Biochemist: The target is a DUF2958 domain-containing protein: MKLLTKEIEKKLPPLSTNDNKKPEDIQIIIKFFHAYSNWTWYAIEGEREGDDFVFYGYVRGCENELGHFSLSELEEIRIKGIGIERDMYFGKHSLAEAMAKRL

The starting minibinder is: QKKVSLDEWLRLQAERIKSLLQYAIRVFRRKNSEETRKALKKSFKRFERVVKRLMKEASPELRKELEELIKIMEEKVKEALQ

Predicted starting complex, target first:
């Protein structure tokens, strides 16, 4: 599936936009996930970097932490032939909610 | 609505720029090329410059933490570039 569309890209604020906000006041824009693992990416910011796109957000994986990750990193992931998907039914959630529990 | 304190803001900025440097290390390790090597070196210079600016506004305790962070990340970058 296409992880980043032009419509969704327009919703992402640039990197550092949320610098003055508490996590409860930061809206998650995109949820990416792998259907057969516990890995989940909650993007809050992003911008173009050359031919790639860099996100900032909360990553639930081997460890749960805020981090930068790229569209190309997500597109390369294959586990049992299954790639990363974008949650098309993700509602409105704050960063604080994602940090507190799996959404 | 509510704004973070100066100390909280400085810590958040340090974490963001540290994360960007950690990303540059991953990119270089994944694609070991002249382009990614130059990008990693540039990312470290930016990281160092930003953290030193944050240190100017930091409390004495936070300043010590940020100074240590620079040393730790410098060693990680040196290891990656070997």
């Amino acid at each position: 599936m296409k992880l980043l569309t032009k419509e969704i890209e327009k919703k992402l604020p640039p990197l550092s936009t949320n610098d003055n906000k508490k996590p409860e006041d930061i809206q998650i824009i995109i949820k990416f996930f792998h259907a057969y693992s516990n890995w989940t990416w909650y993007a809050i910011e992003g911008e173009r970097e050359g031919d790639d796109f860099v996100f900032y957000g909360y990553v639930r994986g081997c460890e749960n932490e805020l981090g930068h990750f790229s569209l190309s990193e997500l597109e390369e992931i294959r586990i049992k032939g299954i790639g990363i998907e974008r949650d098309m039914y993700f509602g409105k959630h704050s960063l604080a909610e994602a940090m507190a529990k799996r959404l | 609505q509510k704004k973070v304190s100066l100390d909280e803001w400085l810590r958040l900025q340090a974490e963001r720029i540290k994360s960007l440097l950690q990303y540059a290390i991953r990119v270089f390790r994944r694609k070991n090329s002249e382009e990614t090597r130059k990008a990693l070196k540039k990312s470290f210079k930016r990281f160092e410059r930003v953290v030193k600016r944050l240190m100017k506004e930091a409390s004495p305790e936070l300043r010590k933490e940020l100074e240590e962070l620079i040393k730790i990340m410098e060693e990680k970058v040196k290891e990656a570039l070997q």

All structures and binding outcomes here are computed rather than measured.

Does R26H in the binder favour binding or disfavour it?

Structural biologist: Strongly disfavours it, by prediction. R26, on the binder's first helix, forms a salt bridge with target E73 and hydrogen-bonds to the backbone of target H68. Histidine is shorter and mostly neutral, so it probably cannot do the same work, and the candidate has no reliable placement on the target. The starting design remains the incumbent.

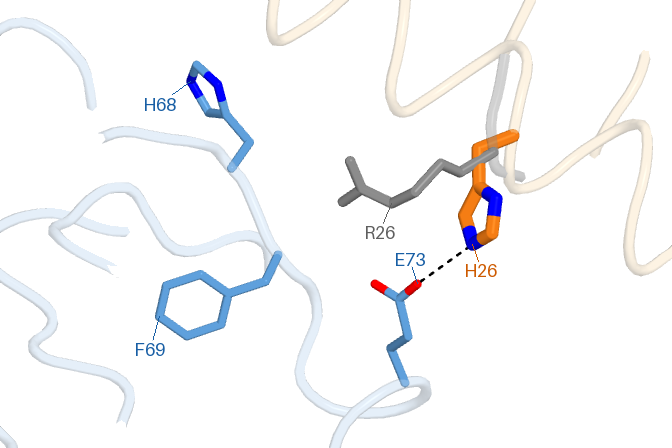
R26H is shown with the old side chain in gray, the new one in orange, and target H68, F69 and E73 in blue. Only one of the repeated predictions is pictured each time, with dashes for its possible hydrogen bonds; some don't hold up in repeat predictions, and the text doesn't count them.

Biochemist: Where does the S19D candidate land relative to the incumbent?

Structural biologist: Far below it in predicted binding. Binder S19 hydrogen-bonds to target H68, including its backbone. With aspartate, no convincing complex emerges, perhaps because a larger, charged group fits poorly where a small hydroxyl meets the target's strand. S19 stays.

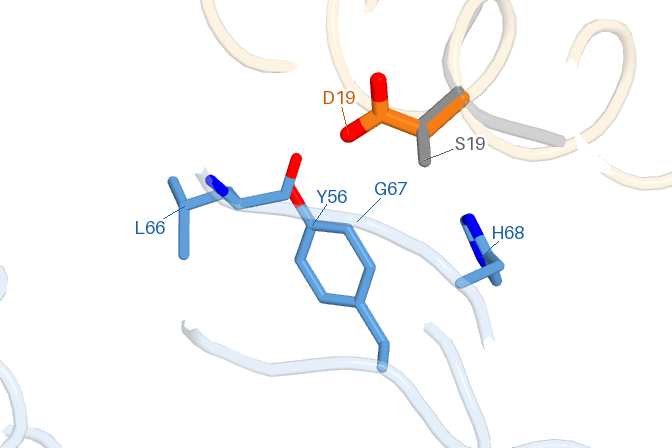
S19D is laid onto the earlier pose beside target Y56, L66, G67 and H68.

Biochemist: What's the binding outcome of R16E?

Structural biologist: A predicted reduction, so R16 stays. This arginine forms salt bridges with target D19 and E45 and rests against target Y56. Glutamate would bring negative charge to an acidic patch. Repulsion is a reasonable inference, although the candidate's position is too uncertain to show it.

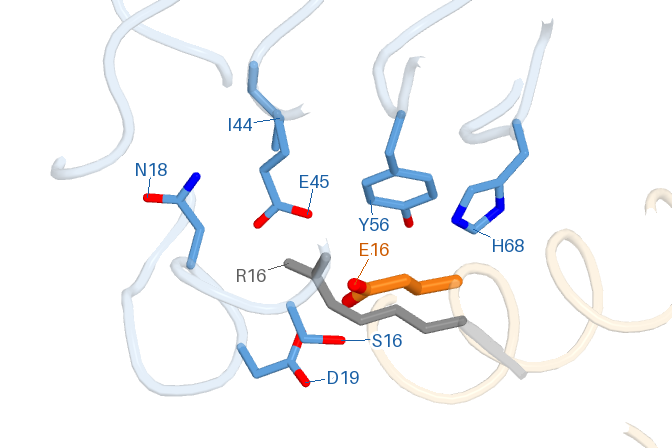
R16E is shown with target residues including D19, E45 and Y56.

Biochemist: Tell me what W9L does to affinity for the target.

Structural biologist: Raises it, in the prediction, and this candidate becomes the incumbent. Binder W9 lies against N20 in a target loop, which leucine only grazes. Elsewhere, binder Q13 gains a hydrogen bond to that N20, and binder E15 meets target L66. The benefit may come from those adjustments more than from leucine's own contact.

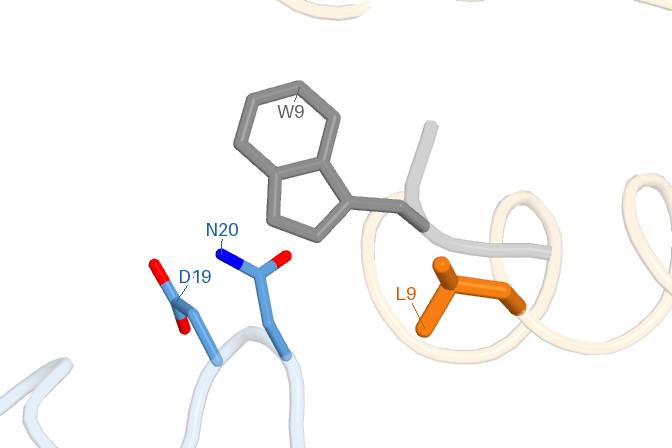
W9L is shown beside target D19 and N20.

Biochemist: Is R16L+S19T+R30V tolerated without loss of affinity?

Structural biologist: No, predicted affinity falls sharply, and the incumbent stands. The substitutions remove the charges that pair binder R16 with target D19 and E45, and binder R30 with target E73 and E76. Threonine also adds a methyl where binder S19 fits against target G67 and H68. No dependable binding mode appears, and the blame cannot be divided among the changes.

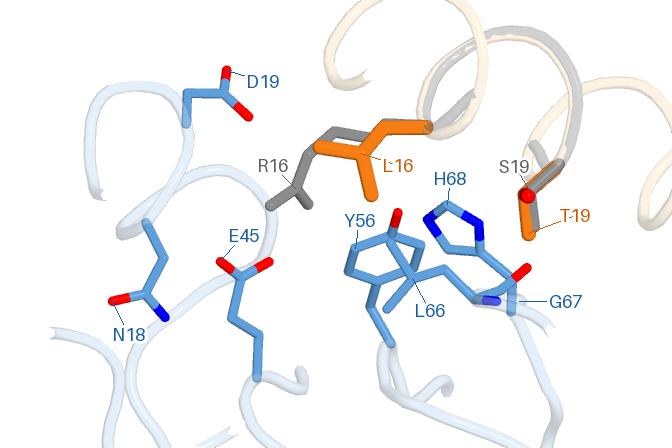
R16L and S19T are laid onto the earlier pose near target D19, E45, G67 and H68.

Biochemist: Does E15I+R16V+R30K favour binding or disfavour it?

Structural biologist: Heavily disfavours it, as modelled, so none of it is kept. Lysine preserves the charge at binder position 30, but valine cannot make R16's salt bridges, and isoleucine changes the side chain facing target L66. Losing R16 plausibly contributes, given the earlier results, but there is no trustworthy complex to inspect.

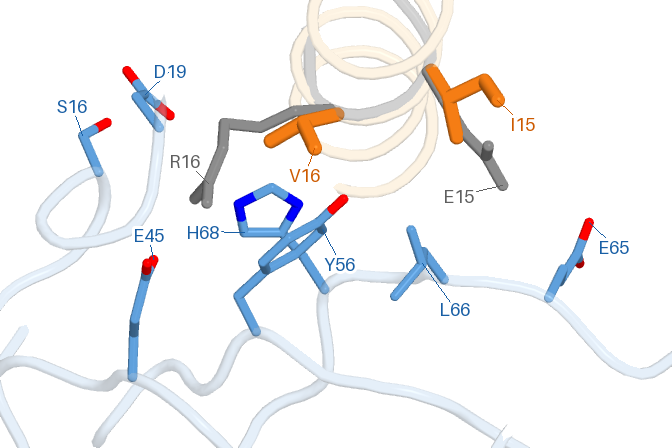
R16V and E15I are laid onto the earlier pose near target D19, E45, Y56 and L66.

Biochemist: Where does E15L+Y23E land relative to the incumbent?

Structural biologist: Far below it in computed binding, and it is dropped. The ring of binder Y23 lies across target V54, H68 and S70. Glutamate would replace that broad surface with a negative charge near acidic target residues. That could explain the lack of a settled complex, but the leucine facing target L66 may also matter.

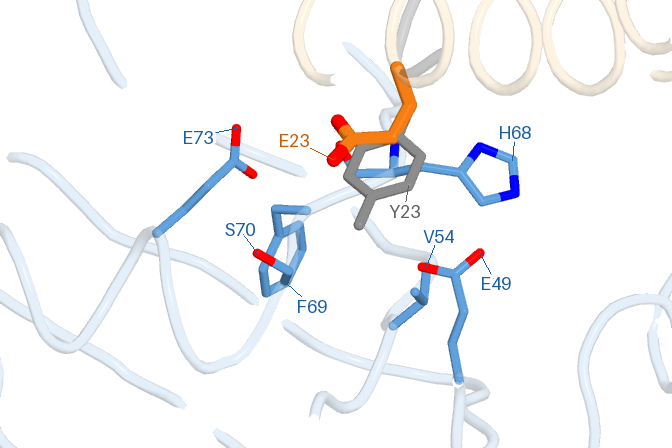
Y23E is laid onto the earlier pose near target E49, V54, H68 and S70.

Biochemist: What's the binding outcome of Q13T?

Structural biologist: A reduction in predicted binding, so the incumbent holds. Binder Q13 hydrogen-bonds to target N20, whereas threonine makes no lasting contact, probably because it is too short to reach the loop. Binder E15 also loses touch with target L66.

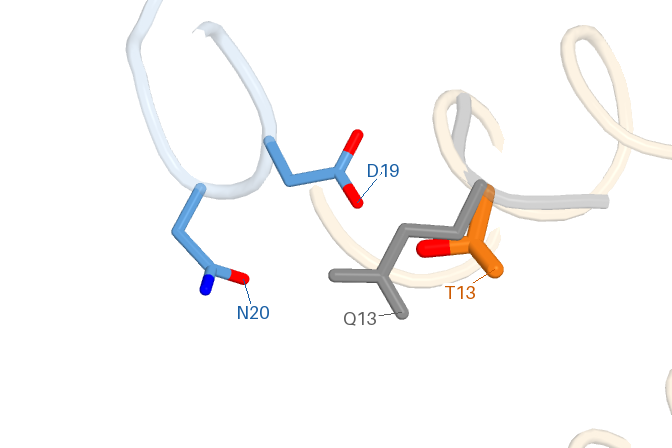
Q13T is shown beside target D19 and N20.

Biochemist: Tell me what Q13K does to affinity for the target.

Structural biologist: Raises the predicted affinity, and K13 joins L9 in the incumbent. Lysine keeps the hydrogen bond to target N20 and adds a salt bridge with target D19. Length and positive charge seem to suit this loop. The gain comes even though binder R16 no longer nestles against D19 and binder R30 loses its bridge to target E73.

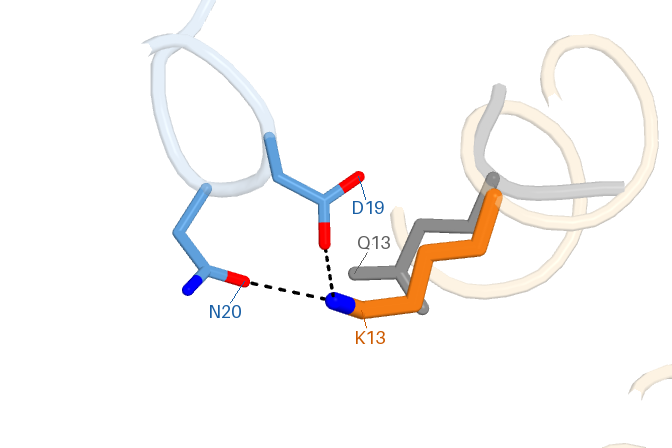
Q13K is shown beside target D19 and N20.

Biochemist: Is E15V tolerated without loss of affinity?

Structural biologist: No, modelled affinity drops, and E15 stays. Valine still touches target L66, as glutamate does, but binder Y23 loses its contact with target F69. A hydrophobic residue looks a natural partner for leucine, yet it may shift how the helix sits farther along.

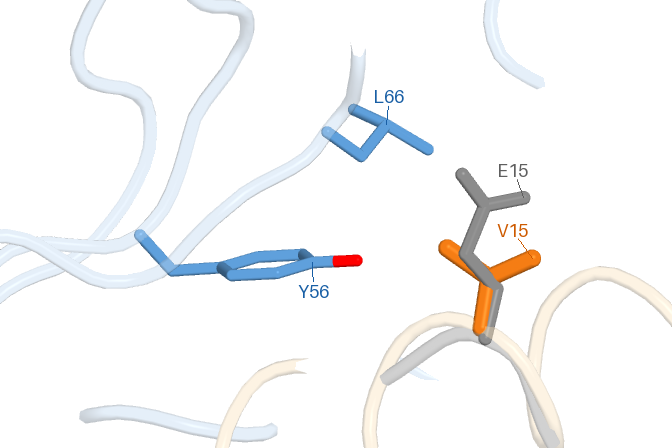
E15V is shown beside target Y56 and L66.

Biochemist: Does R26T favour binding or disfavour it?

Structural biologist: Greatly disfavours it, by prediction, so R26 is retained. The candidate finds no clear seat on the target. Like histidine, threonine presumably lacks the reach and charge to link target E73 with the backbone of target H68.

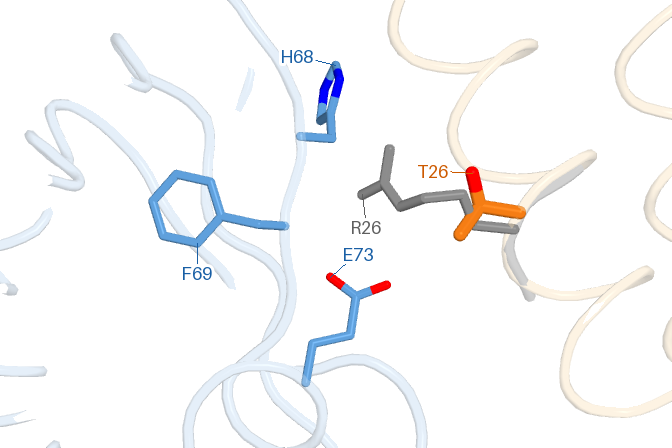
R26T is shown with target H68, F69 and E73.

Biochemist: Where does S19I+Y23F land relative to the incumbent?

Structural biologist: Far below it in expected binding, and it is set aside. Isoleucine removes the binder's serine hydroxyl and adds bulk against target G67 and H68, while phenylalanine keeps the ring at position 23 but loses its hydroxyl. Crowding at 19 would fit the earlier results, but the placement is unreliable and neither substitution is isolated.

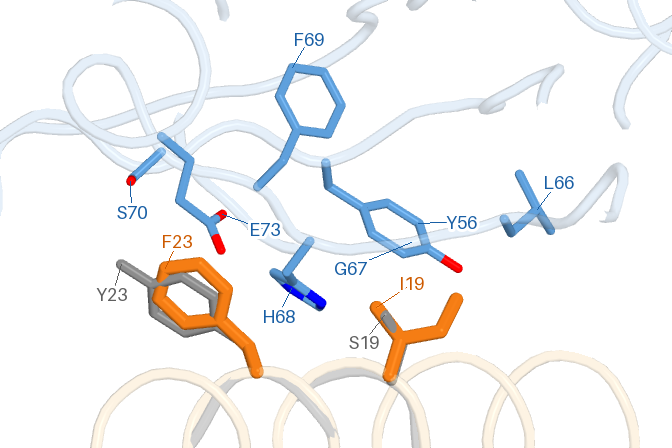
Y23F and S19I are laid onto the earlier pose near target G67, H68, F69 and S70.

Biochemist: What's the binding outcome of E15I alone?

Structural biologist: A large predicted reduction, leaving the incumbent in place. Binder E15 leans on target L66, and with isoleucine there is no credible complex. That modest contact does not explain so large an effect. It does mean that R16V need not be solely responsible for the earlier combination containing E15I.

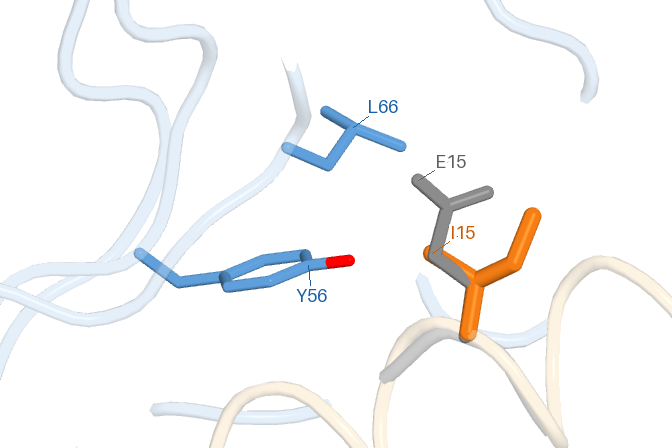
E15I is laid onto the earlier pose beside target Y56 and L66.

Biochemist: Tell me what L20K+V27K does to affinity for the target.

Structural biologist: Raises it, as computed, and both lysines enter the incumbent. Binder K20 preserves leucine's packing and backbone hydrogen bond with target H68. Where binder V27 has no consistent partner, K27 forms a salt bridge with target E49, and binder Y23 now touches and hydrogen-bonds to E49 too. Engaging that glutamate is a likely source of the gain, though the credit belongs to the pair.

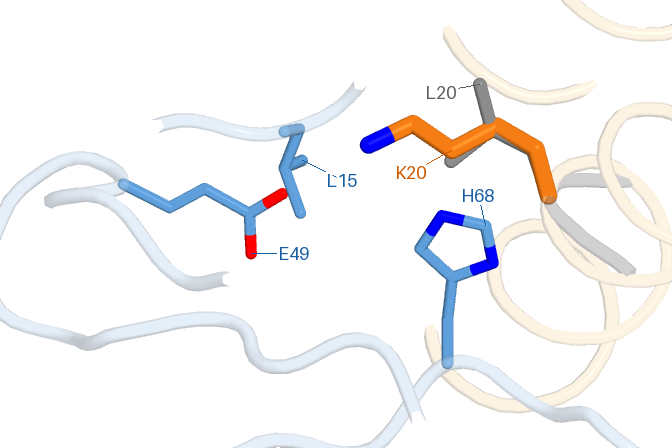
L20K is shown with target L15, E49 and H68.

Biochemist: Is R16Q+K27S tolerated without loss of affinity?

Structural biologist: No, much of the predicted affinity is lost, so the incumbent is unchanged. Binder R16 pairs with target E45, and binder K27 with target E49. Their replacements are shorter and neutral, and give no well-defined complex. Polarity alone appears insufficient at one or both positions.

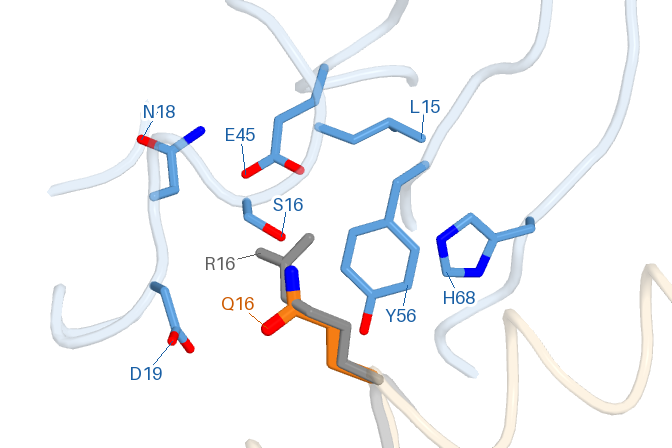
R16Q is laid onto the earlier pose near target D19, E45 and Y56.

Biochemist: Does K3Q+L9W+E15T favour binding or disfavour it?

Structural biologist: Favours it, in the prediction, and all three are carried forward. Binder position 3 has no persistent target contact either way. L9 by now rests on target N20, and the restored tryptophan spreads across target N20, K21 and K22. Binder T15 sits against target L66, whereas the outgoing E15 only brushes target Y56. Since W9L scores as a gain earlier, tryptophan's value may depend on its neighbours, or the other substitutions may supply this improvement.

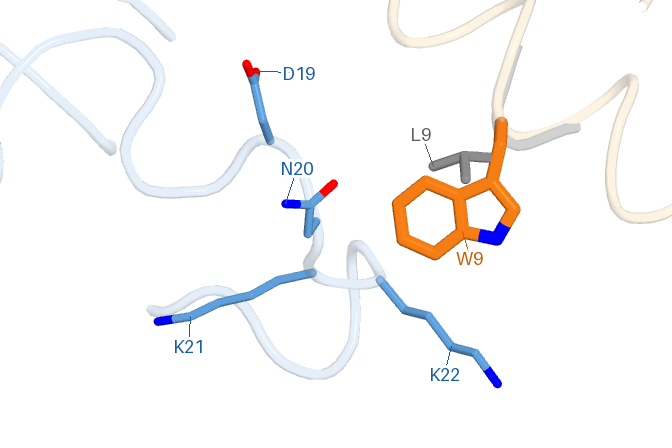
L9W is shown with target D19, N20, K21 and K22.

Biochemist: Where does W9L+Y23F+R30K land relative to the incumbent?

Structural biologist: Far below it in predicted binding, and it is not kept. The binder sits differently, with L9 meeting target C62 instead of the loop around N20. Binder F23 retains target V54 and H68 but loses E49, F69 and S70, and has no hydroxyl for the hydrogen bond to E49. Binder K30 holds none of arginine's contacts with target S72, E73 and E76. These fairly conservative changes may together remove what keeps the helix aligned.

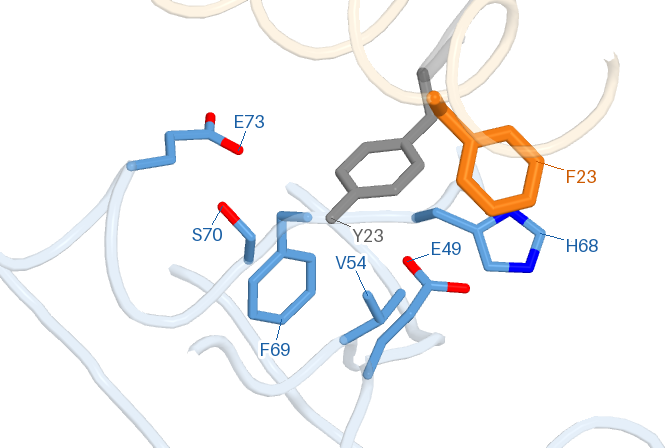
Y23F is shown with target E49, V54, H68, F69, S70 and E73.

Biochemist: Which design is best overall?

Structural biologist: The one carrying K3Q+Q13K+E15T+L20K+V27K relative to the start, with W9 restored. Its predicted binding is far better than the starting design's, and its interface is modelled with confidence.

Its sequence is: QKQVSLDEWLRLKATRIKSKLQYAIRKFRRKNSEETRKALKKSFKRFERVVKRLMKEASPELRKELEELIKIMEEKVKEALQ

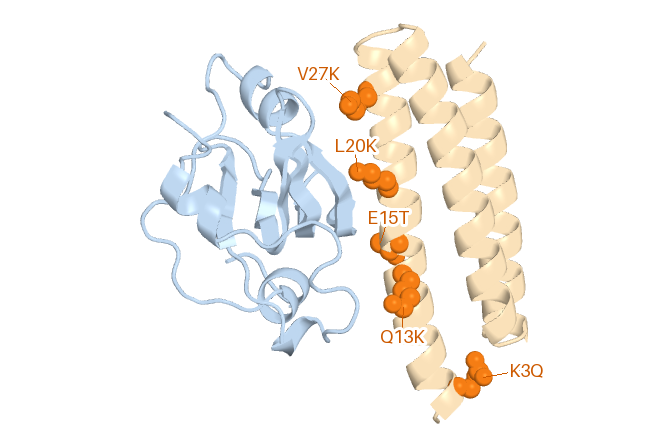
The final complex shows the target in pale blue and the binder in pale orange, with side chains that differ from the start as orange spheres.

Biochemist: What does this target want from a binder?

Structural biologist: The predictions favour a helix laid along the target strand around H68, with long, positive side chains reaching the surrounding acids. Binder R16 meets target D19 and E45, binder K27 meets target E49, and binder R26 and R30 meet E73 and E76 on a target helix. Lysine is also favoured at binder position 13, although its loop contacts do not persist in the final complex.

At the centre, they favour a small hydroxyl at binder S19 against target G67 and H68, and tyrosine at binder position 23, whose ring covers the strands and whose hydroxyl can reach target E49. Binder position 20 contacts H68 as either leucine or lysine. Position 9 takes leucine or tryptophan depending on context, and position 15 accommodates polar glutamate or threonine beside target L66.

They argue against reversing the charge of binder R16, replacing R26 with shorter residues, putting aspartate at 19, or putting valine or isoleucine at 15. Neutral residues at 16 or 27, bulkier ones at 19, and replacements for Y23 or R30 also look unfavourable, though that evidence comes only from combined substitutions.